The binder covered a patch of loops and a short helical stretch on the CRISPR-associated protein Csx3 from Sulfurimonadaceae, a surface where histidines lie among nonpolar side chains and exposed backbone. All structures here were predicted, and each verdict on binding was computed from them rather than measured.

Target sequence: MIIFTSTKSILNSILITFEIEGGITDPEEVFSTPLPDVPQNMGVILSGRGPIWLYARLVHHFHPARWVAIHDPRIGYIVVQSHVKERHEGEILEGVI

Starting minibinder, 86 residues: SMKDKLKALYNKLKEVAEEFKDDEEYEDAYNYAMEMMPFVQYYIDNPEKVSITDYEVKAILSYIEEEAGKNVDELRYLFFPDELNQ

This is the structural model for those sequences.
Amino acid sequence: MIIFTSTKSILNSILITFEIEGGITDPEEVFSTPLPDVPQNMGVILSGRGPIWLYARLVHHFHPARWVAIHDPRIGYIVVQSHVKERHEGEILEGVI
Amino acid sequence: SMKDKLKALYNKLKEVAEEFKDDEEYEDAYNYAMEMMPFVQYYIDNPEKVSITDYEVKAILSYIEEEAGKNVDELRYLFFPDELNQ
């Protein structure tokens, strides 16, 4: 089972954290799991341990958001998509640098 | 039908793109519309494979309303009639 939680975060964003029970999932489970209902026209930060294709699905789903970042615990929040001038793809927010 | 709703959404995005083409002040709105048009078109062309989610529609409408200054009330009603009447 995949559990999503969401909280307000930095720079007018919503931090979406996912947890995979047992640490293992498959495409059937992921694509049958409802995605979280979050406030619109905000940044979205994605965080959780999971397979690369799960992150690809999440980024694709949140493509209409103001911007999307992925949490890499070693780097920070990496902006991968932006529709606003104040955020740039490749920008690191709250970095460990 | 969902296809008709999606075409209406696509046409609104096209309207935004045409209005703000070459407009430096609204460059983000133009780029958004140009990017979301093929995003919406994919759902129009693939109704048996995928369905657009409520979040995806609401996010697009909210962005063009807030960032492009567009009235989206008709589209919002078209997609979410029960919410408008509550």

The binder presented its second and third helices, with Tyr32, Met36, Phe39, Glu56, Ala59 and Ile60 gathered around target Pro64. On one side its Tyr55 met target Val38, His61 and Phe62, and on the other its Asp28 reached target Val84 and Lys85. This design was the first baseline.

The first variant, Y55M with A59S, was expected to be a much weaker binder. It could not be placed reliably on the target, so there were no new contacts to inspect. Losing an aromatic ring or bringing a hydroxyl up to target Pro64 might have been responsible, and both third-helix changes were dropped.

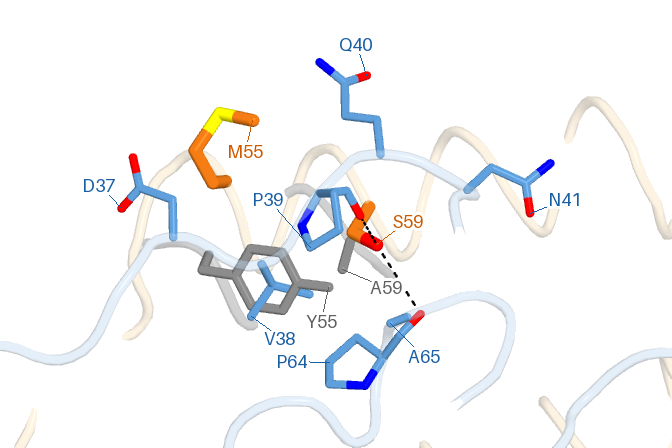
Y55M and A59S near target Val38, Gln40 and Pro64, with old side chains gray, new ones orange and target residues blue. Only one of the repeated predictions is pictured each time, with dashes for its possible hydrogen bonds; the text counts only contacts that most of the models share.

Pairing F39M with Y55W gave what was expected to be a stronger binder. Trp55 kept the contacts with target Val38 and Phe62, left His61, reached Gln40, Pro64 and Ala65, and hydrogen-bonded to the Val38 backbone. Binder Met39 only grazed the proline that phenylalanine had rested on. The broad indole and its NH seemed the likelier source of the gain, though neither change was tested alone. Both entered the baseline.

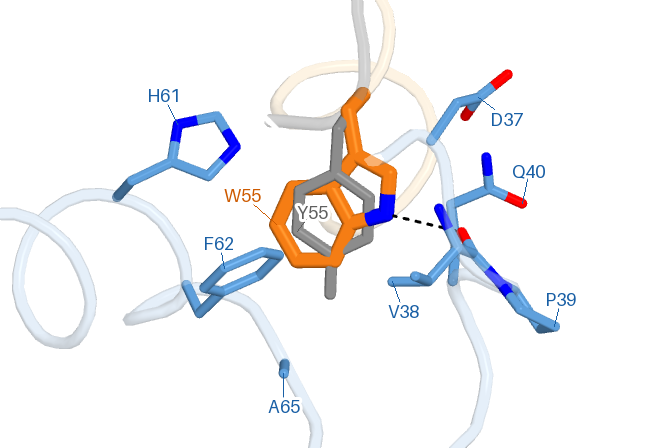
Y55W among target Val38, Gln40, Phe62 and Ala65.

With E56Q, the design was again expected to be a stronger binder. The third-helix glutamate had only brushed target His61 and Pro64, whereas glutamine lay against the proline and hydrogen-bonded to the His61 backbone. An amide can donate to a backbone carbonyl as a carboxylate cannot, which probably explained the benefit. The change was kept.

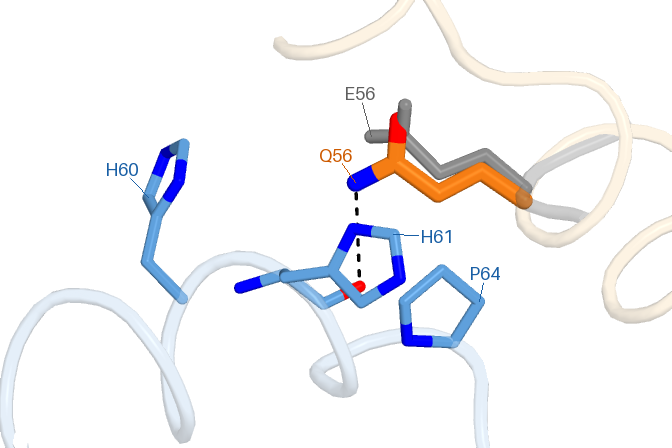
E56Q beside target His60, His61 and Pro64.

The variant carrying A59L and I60M was expected to be a much weaker binder and was discarded. Both third-helix positions still touched target Pro64, and Leu59 added Ala65, but binder Trp55 lost its backbone hydrogen bond and its contacts with target Gln40 and Ala65. Extra bulk may have pushed the tryptophan out of place.

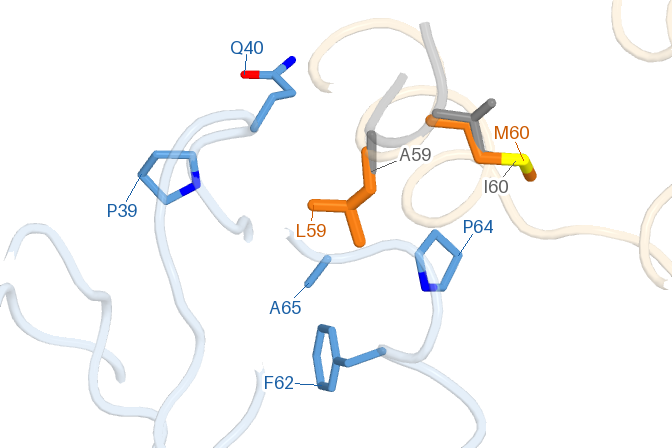
A59L and I60M with target Gln40, Pro64 and Ala65.

T53V together with A59Y was also expected to make a far weaker binder. In the binder's loop, Val53 retained little of threonine's contact with target His61. Tyr59 spread well beyond alanine's footprint and bonded to the backbone of target Met42 and Arg66, yet binder Trp55 again lost its hydrogen bond. The new contacts apparently did not repay the disturbance, and the baseline stood.

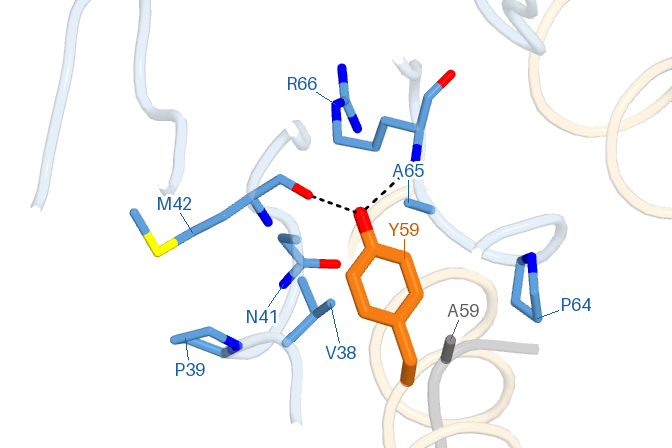
A59Y among target Val38, Met42, Pro64 and Arg66.

Next came Y63F, expected to be a stronger binder. This third-helix tyrosine had touched target His83 and bonded to its backbone; phenylalanine lay against target Arg66 and Val84 instead. Binder Glu35 switched its hydrogen bond from target His63 to His83, which binder Met36 now also touched. Removing the hydroxyl seemed to allow a better arrangement around that histidine, and Phe63 was carried forward.

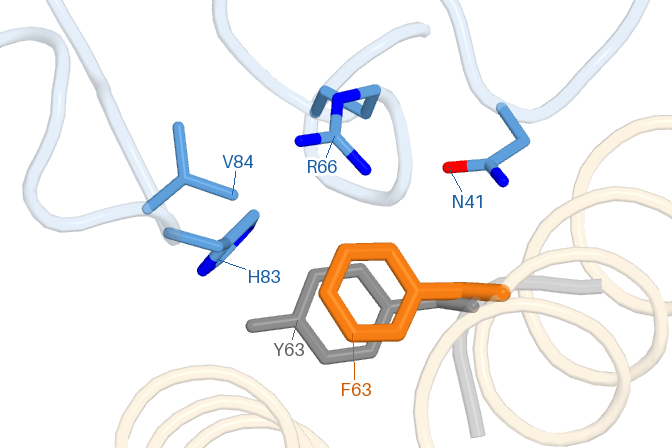
Y63F near target Arg66, His83 and Val84.

Combining E35D and V50E produced a variant expected to be a stronger binder, which became the baseline. On the second helix, Asp35 held the same bond to target His83 with a shorter, less flexible side chain. In the loop, Glu50 hydrogen-bonded to target His60, where valine had made no lasting contact, and binder Trp55 regained target His61. Either change could have contributed.

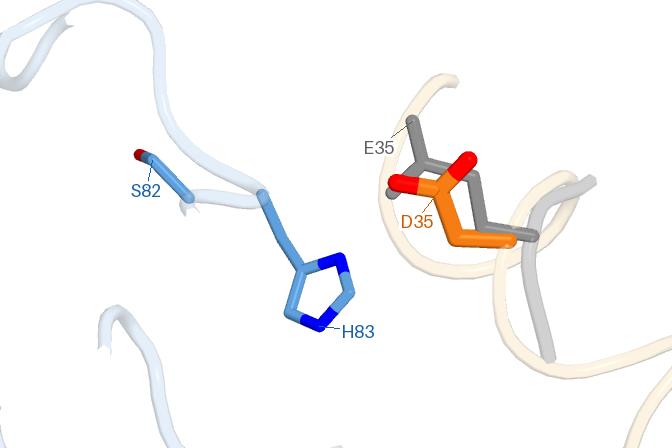
E35D beside target Ser82 and His83.

After E50T, the design was expected to be an equally strong binder, and Glu50 stayed. Threonine gave up the contact with target His60 at no evident cost. That suggested the preceding gain had come from Asp35 or from removing the valine, more than from the loop's hydrogen bond.

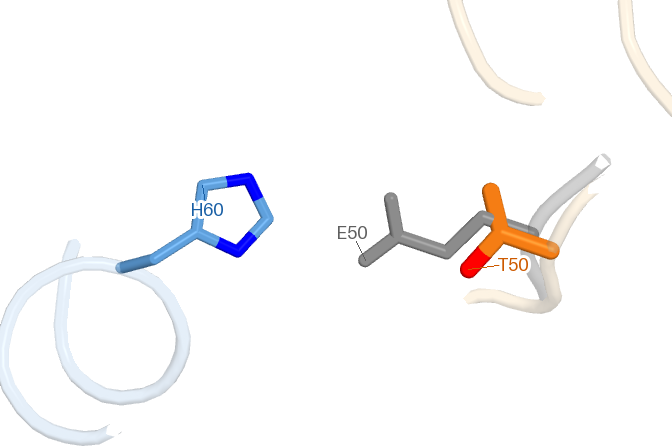
E50T with target His60.

A weaker binder was expected from W55L with I60Y, and neither was retained. Leu55 touched only target Asp37, surrendering the tryptophan's whole site and its hydrogen bond. Tyr60 kept target Pro64 and added a bond to His63, but binder Met36 and Met39 came off the proline. Both the missing indole and crowding by the new ring were plausible causes.

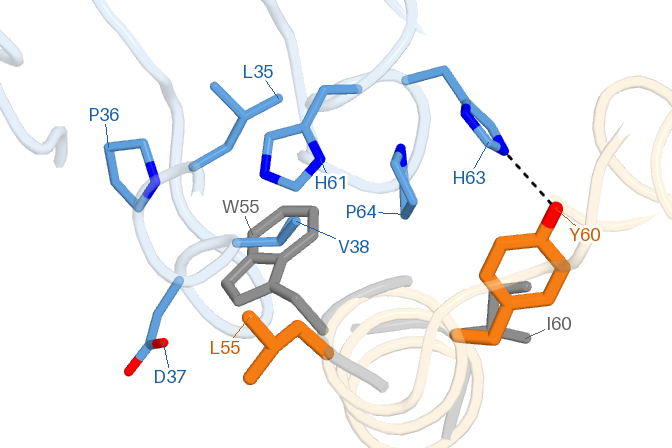
W55L and I60Y near target Asp37, Val38, His63 and Pro64.

The E66K variant was expected to be about as strong a binder as the baseline and was not adopted. Glutamate, on the third helix, had hydrogen-bonded to target Asn41, which lysine scarcely reached. Tolerance of a charge reversal implied that this contact mattered little.

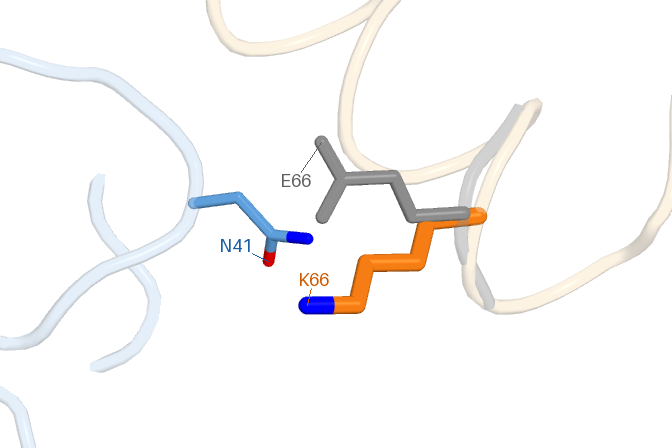
E66K beside target Asn41.

M39T likewise left the expected binding about unchanged. Methionine had leaned from the second helix onto target His63 and Pro64; threonine lost the proline but hydrogen-bonded to the histidine. The trade may have been even, or the position undemanding. Met39 remained.

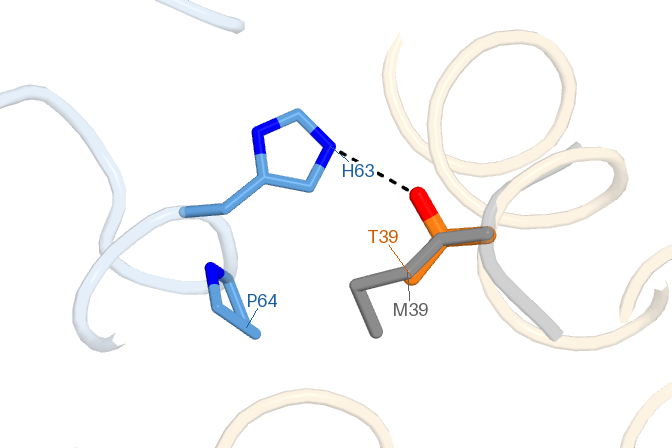
M39T with target His63 and Pro64.

With Y32L, the design was expected to be a much weaker binder. Leucine still touched target His83, but lost both the packing against Pro64 and the hydrogen bond to its backbone. This single change pointed to the second-helix tyrosine as an anchor, its ring spanning two target residues while positioning the hydroxyl. The baseline kept it.

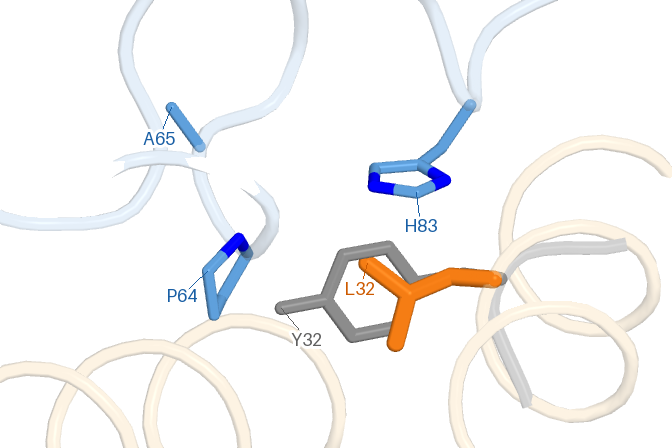
Y32L near target Pro64, Ala65 and His83.

D28F plus Q56Y was expected to yield a far weaker binder and was set aside. Phe28 lay on target Val84 and Lys85 without aspartate's bond to the Lys85 backbone, while Tyr56 kept target Pro64 but lost the bond to the His61 backbone. Binder Asp35 and Met36 also let go of target His83. Aromatic bulk seemed a poor substitute for these backbone bonds, though the cost could not be divided between the changes.

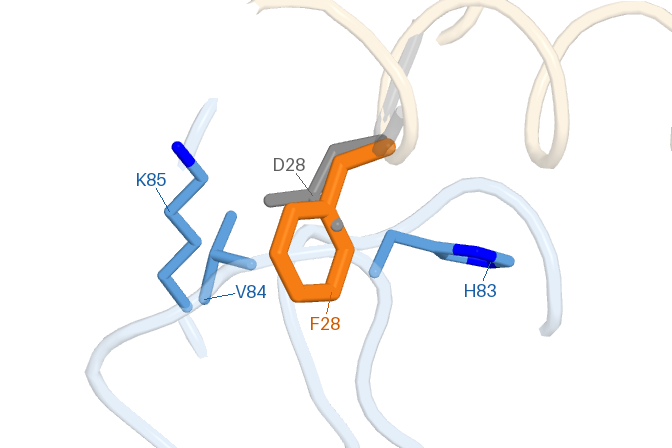
D28F by target His83, Val84 and Lys85, with the old binder laid onto the new pose.

The variant with D28E and A59M was expected to be a much weaker binder too. Glu28 preserved the bond to the target's Lys85 backbone but came near the like charge of target Glu86. Met59 touched the same residues as alanine, while binder Asp35 lost its bond to target His83 and Met36 its contact there. Repulsion, crowding or both could have been at work, and neither change was kept.

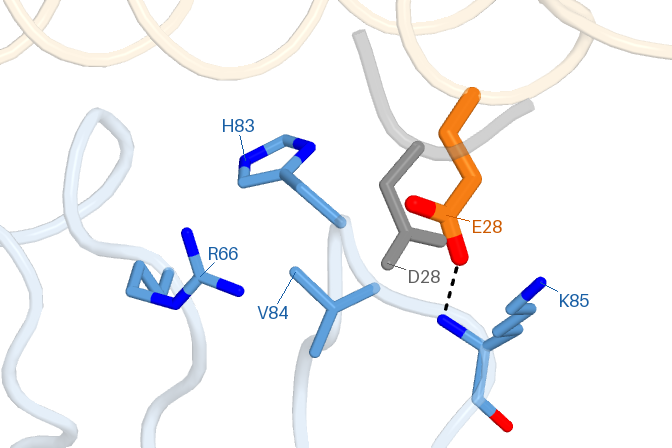
D28E near target His83, Val84 and Lys85.

For Y32W, the expectation was a much weaker binder, so tyrosine stayed. Tryptophan still bonded to the backbone of target Pro64 and touched His83, but no longer rested against the proline, and neither did binder Ala59 or Ile60. Taken with the leucine result, this suggested that tyrosine's fit mattered and that a hydrogen bond alone was insufficient.

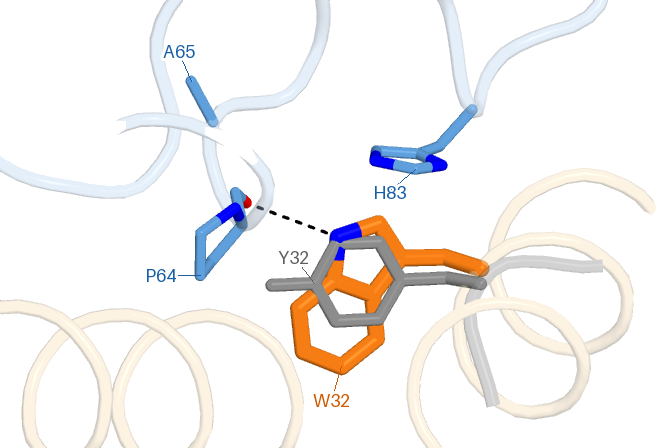
Y32W beside target Pro64, Ala65 and His83.

M39L with Y43A was expected to give a comparable binder, leaving the baseline as it was. Leu39 only skimmed target His63 and Pro64, and Ala43 lost tyrosine's faint touch on target His60. Binder Trp55 also left target His61, and binder Ile60 left Pro64. Both second-helix positions appeared tolerant, although the contacts did not explain why these losses cost so little.

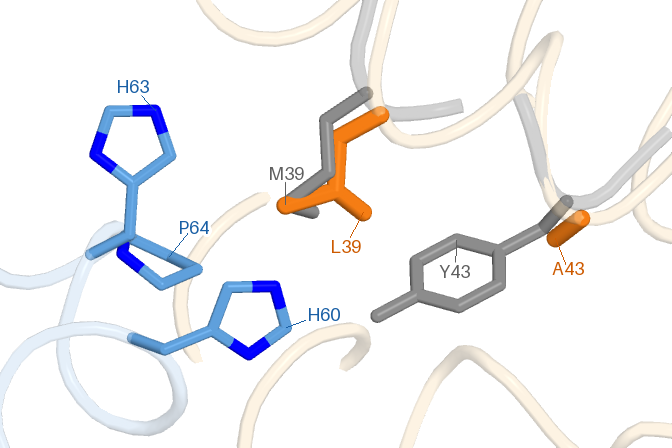
M39L and Y43A near target His60, His63 and Pro64.

The best design overall carried E35D, F39M, V50E, Y55W, E56Q and Y63F, and was expected to be a much stronger binder than the start, with a confidently predicted interface.

Final sequence: SMKDKLKALYNKLKEVAEEFKDDEEYEDAYNYAMDMMPMVQYYIDNPEKESITDWQVKAILSFIEEEAGKNVDELRYLFFPDELNQ

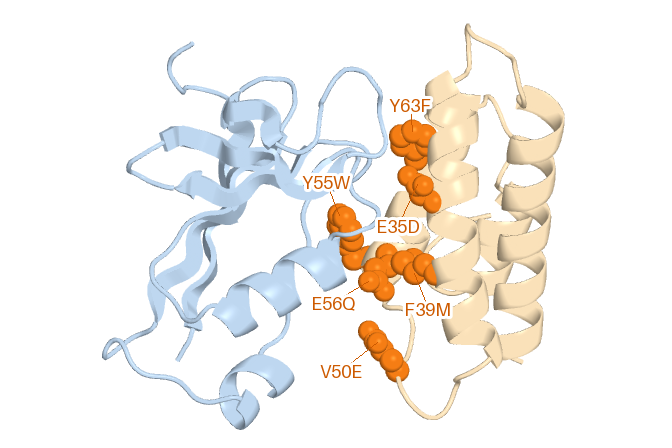
The final complex, with the target pale blue, the binder pale orange and side chains that differ from the start as orange spheres.

The predictions favored a binder that fitted closely around target Pro64 and hydrogen-bonded to the nearby backbone. Single changes supported tyrosine at binder position 32 against that proline, glutamine at 56 for the target's His61 backbone, and phenylalanine at 63 against target Arg66 and Val84. Paired changes pointed, less firmly, to tryptophan at 55 for the target's Val38 site, a small alanine at 59, isoleucine at 60, and short aspartates at 28 and 35 for the target's Lys85 backbone and His83. Binder positions 39, 43, 50 and 66 allowed some latitude. The things to avoid were exchanging Tyr32 for leucine or tryptophan, giving up the aromatic ring at 55, and adding bulk at 28, 56, 59 or 60, even where a larger side chain made more contacts of its own.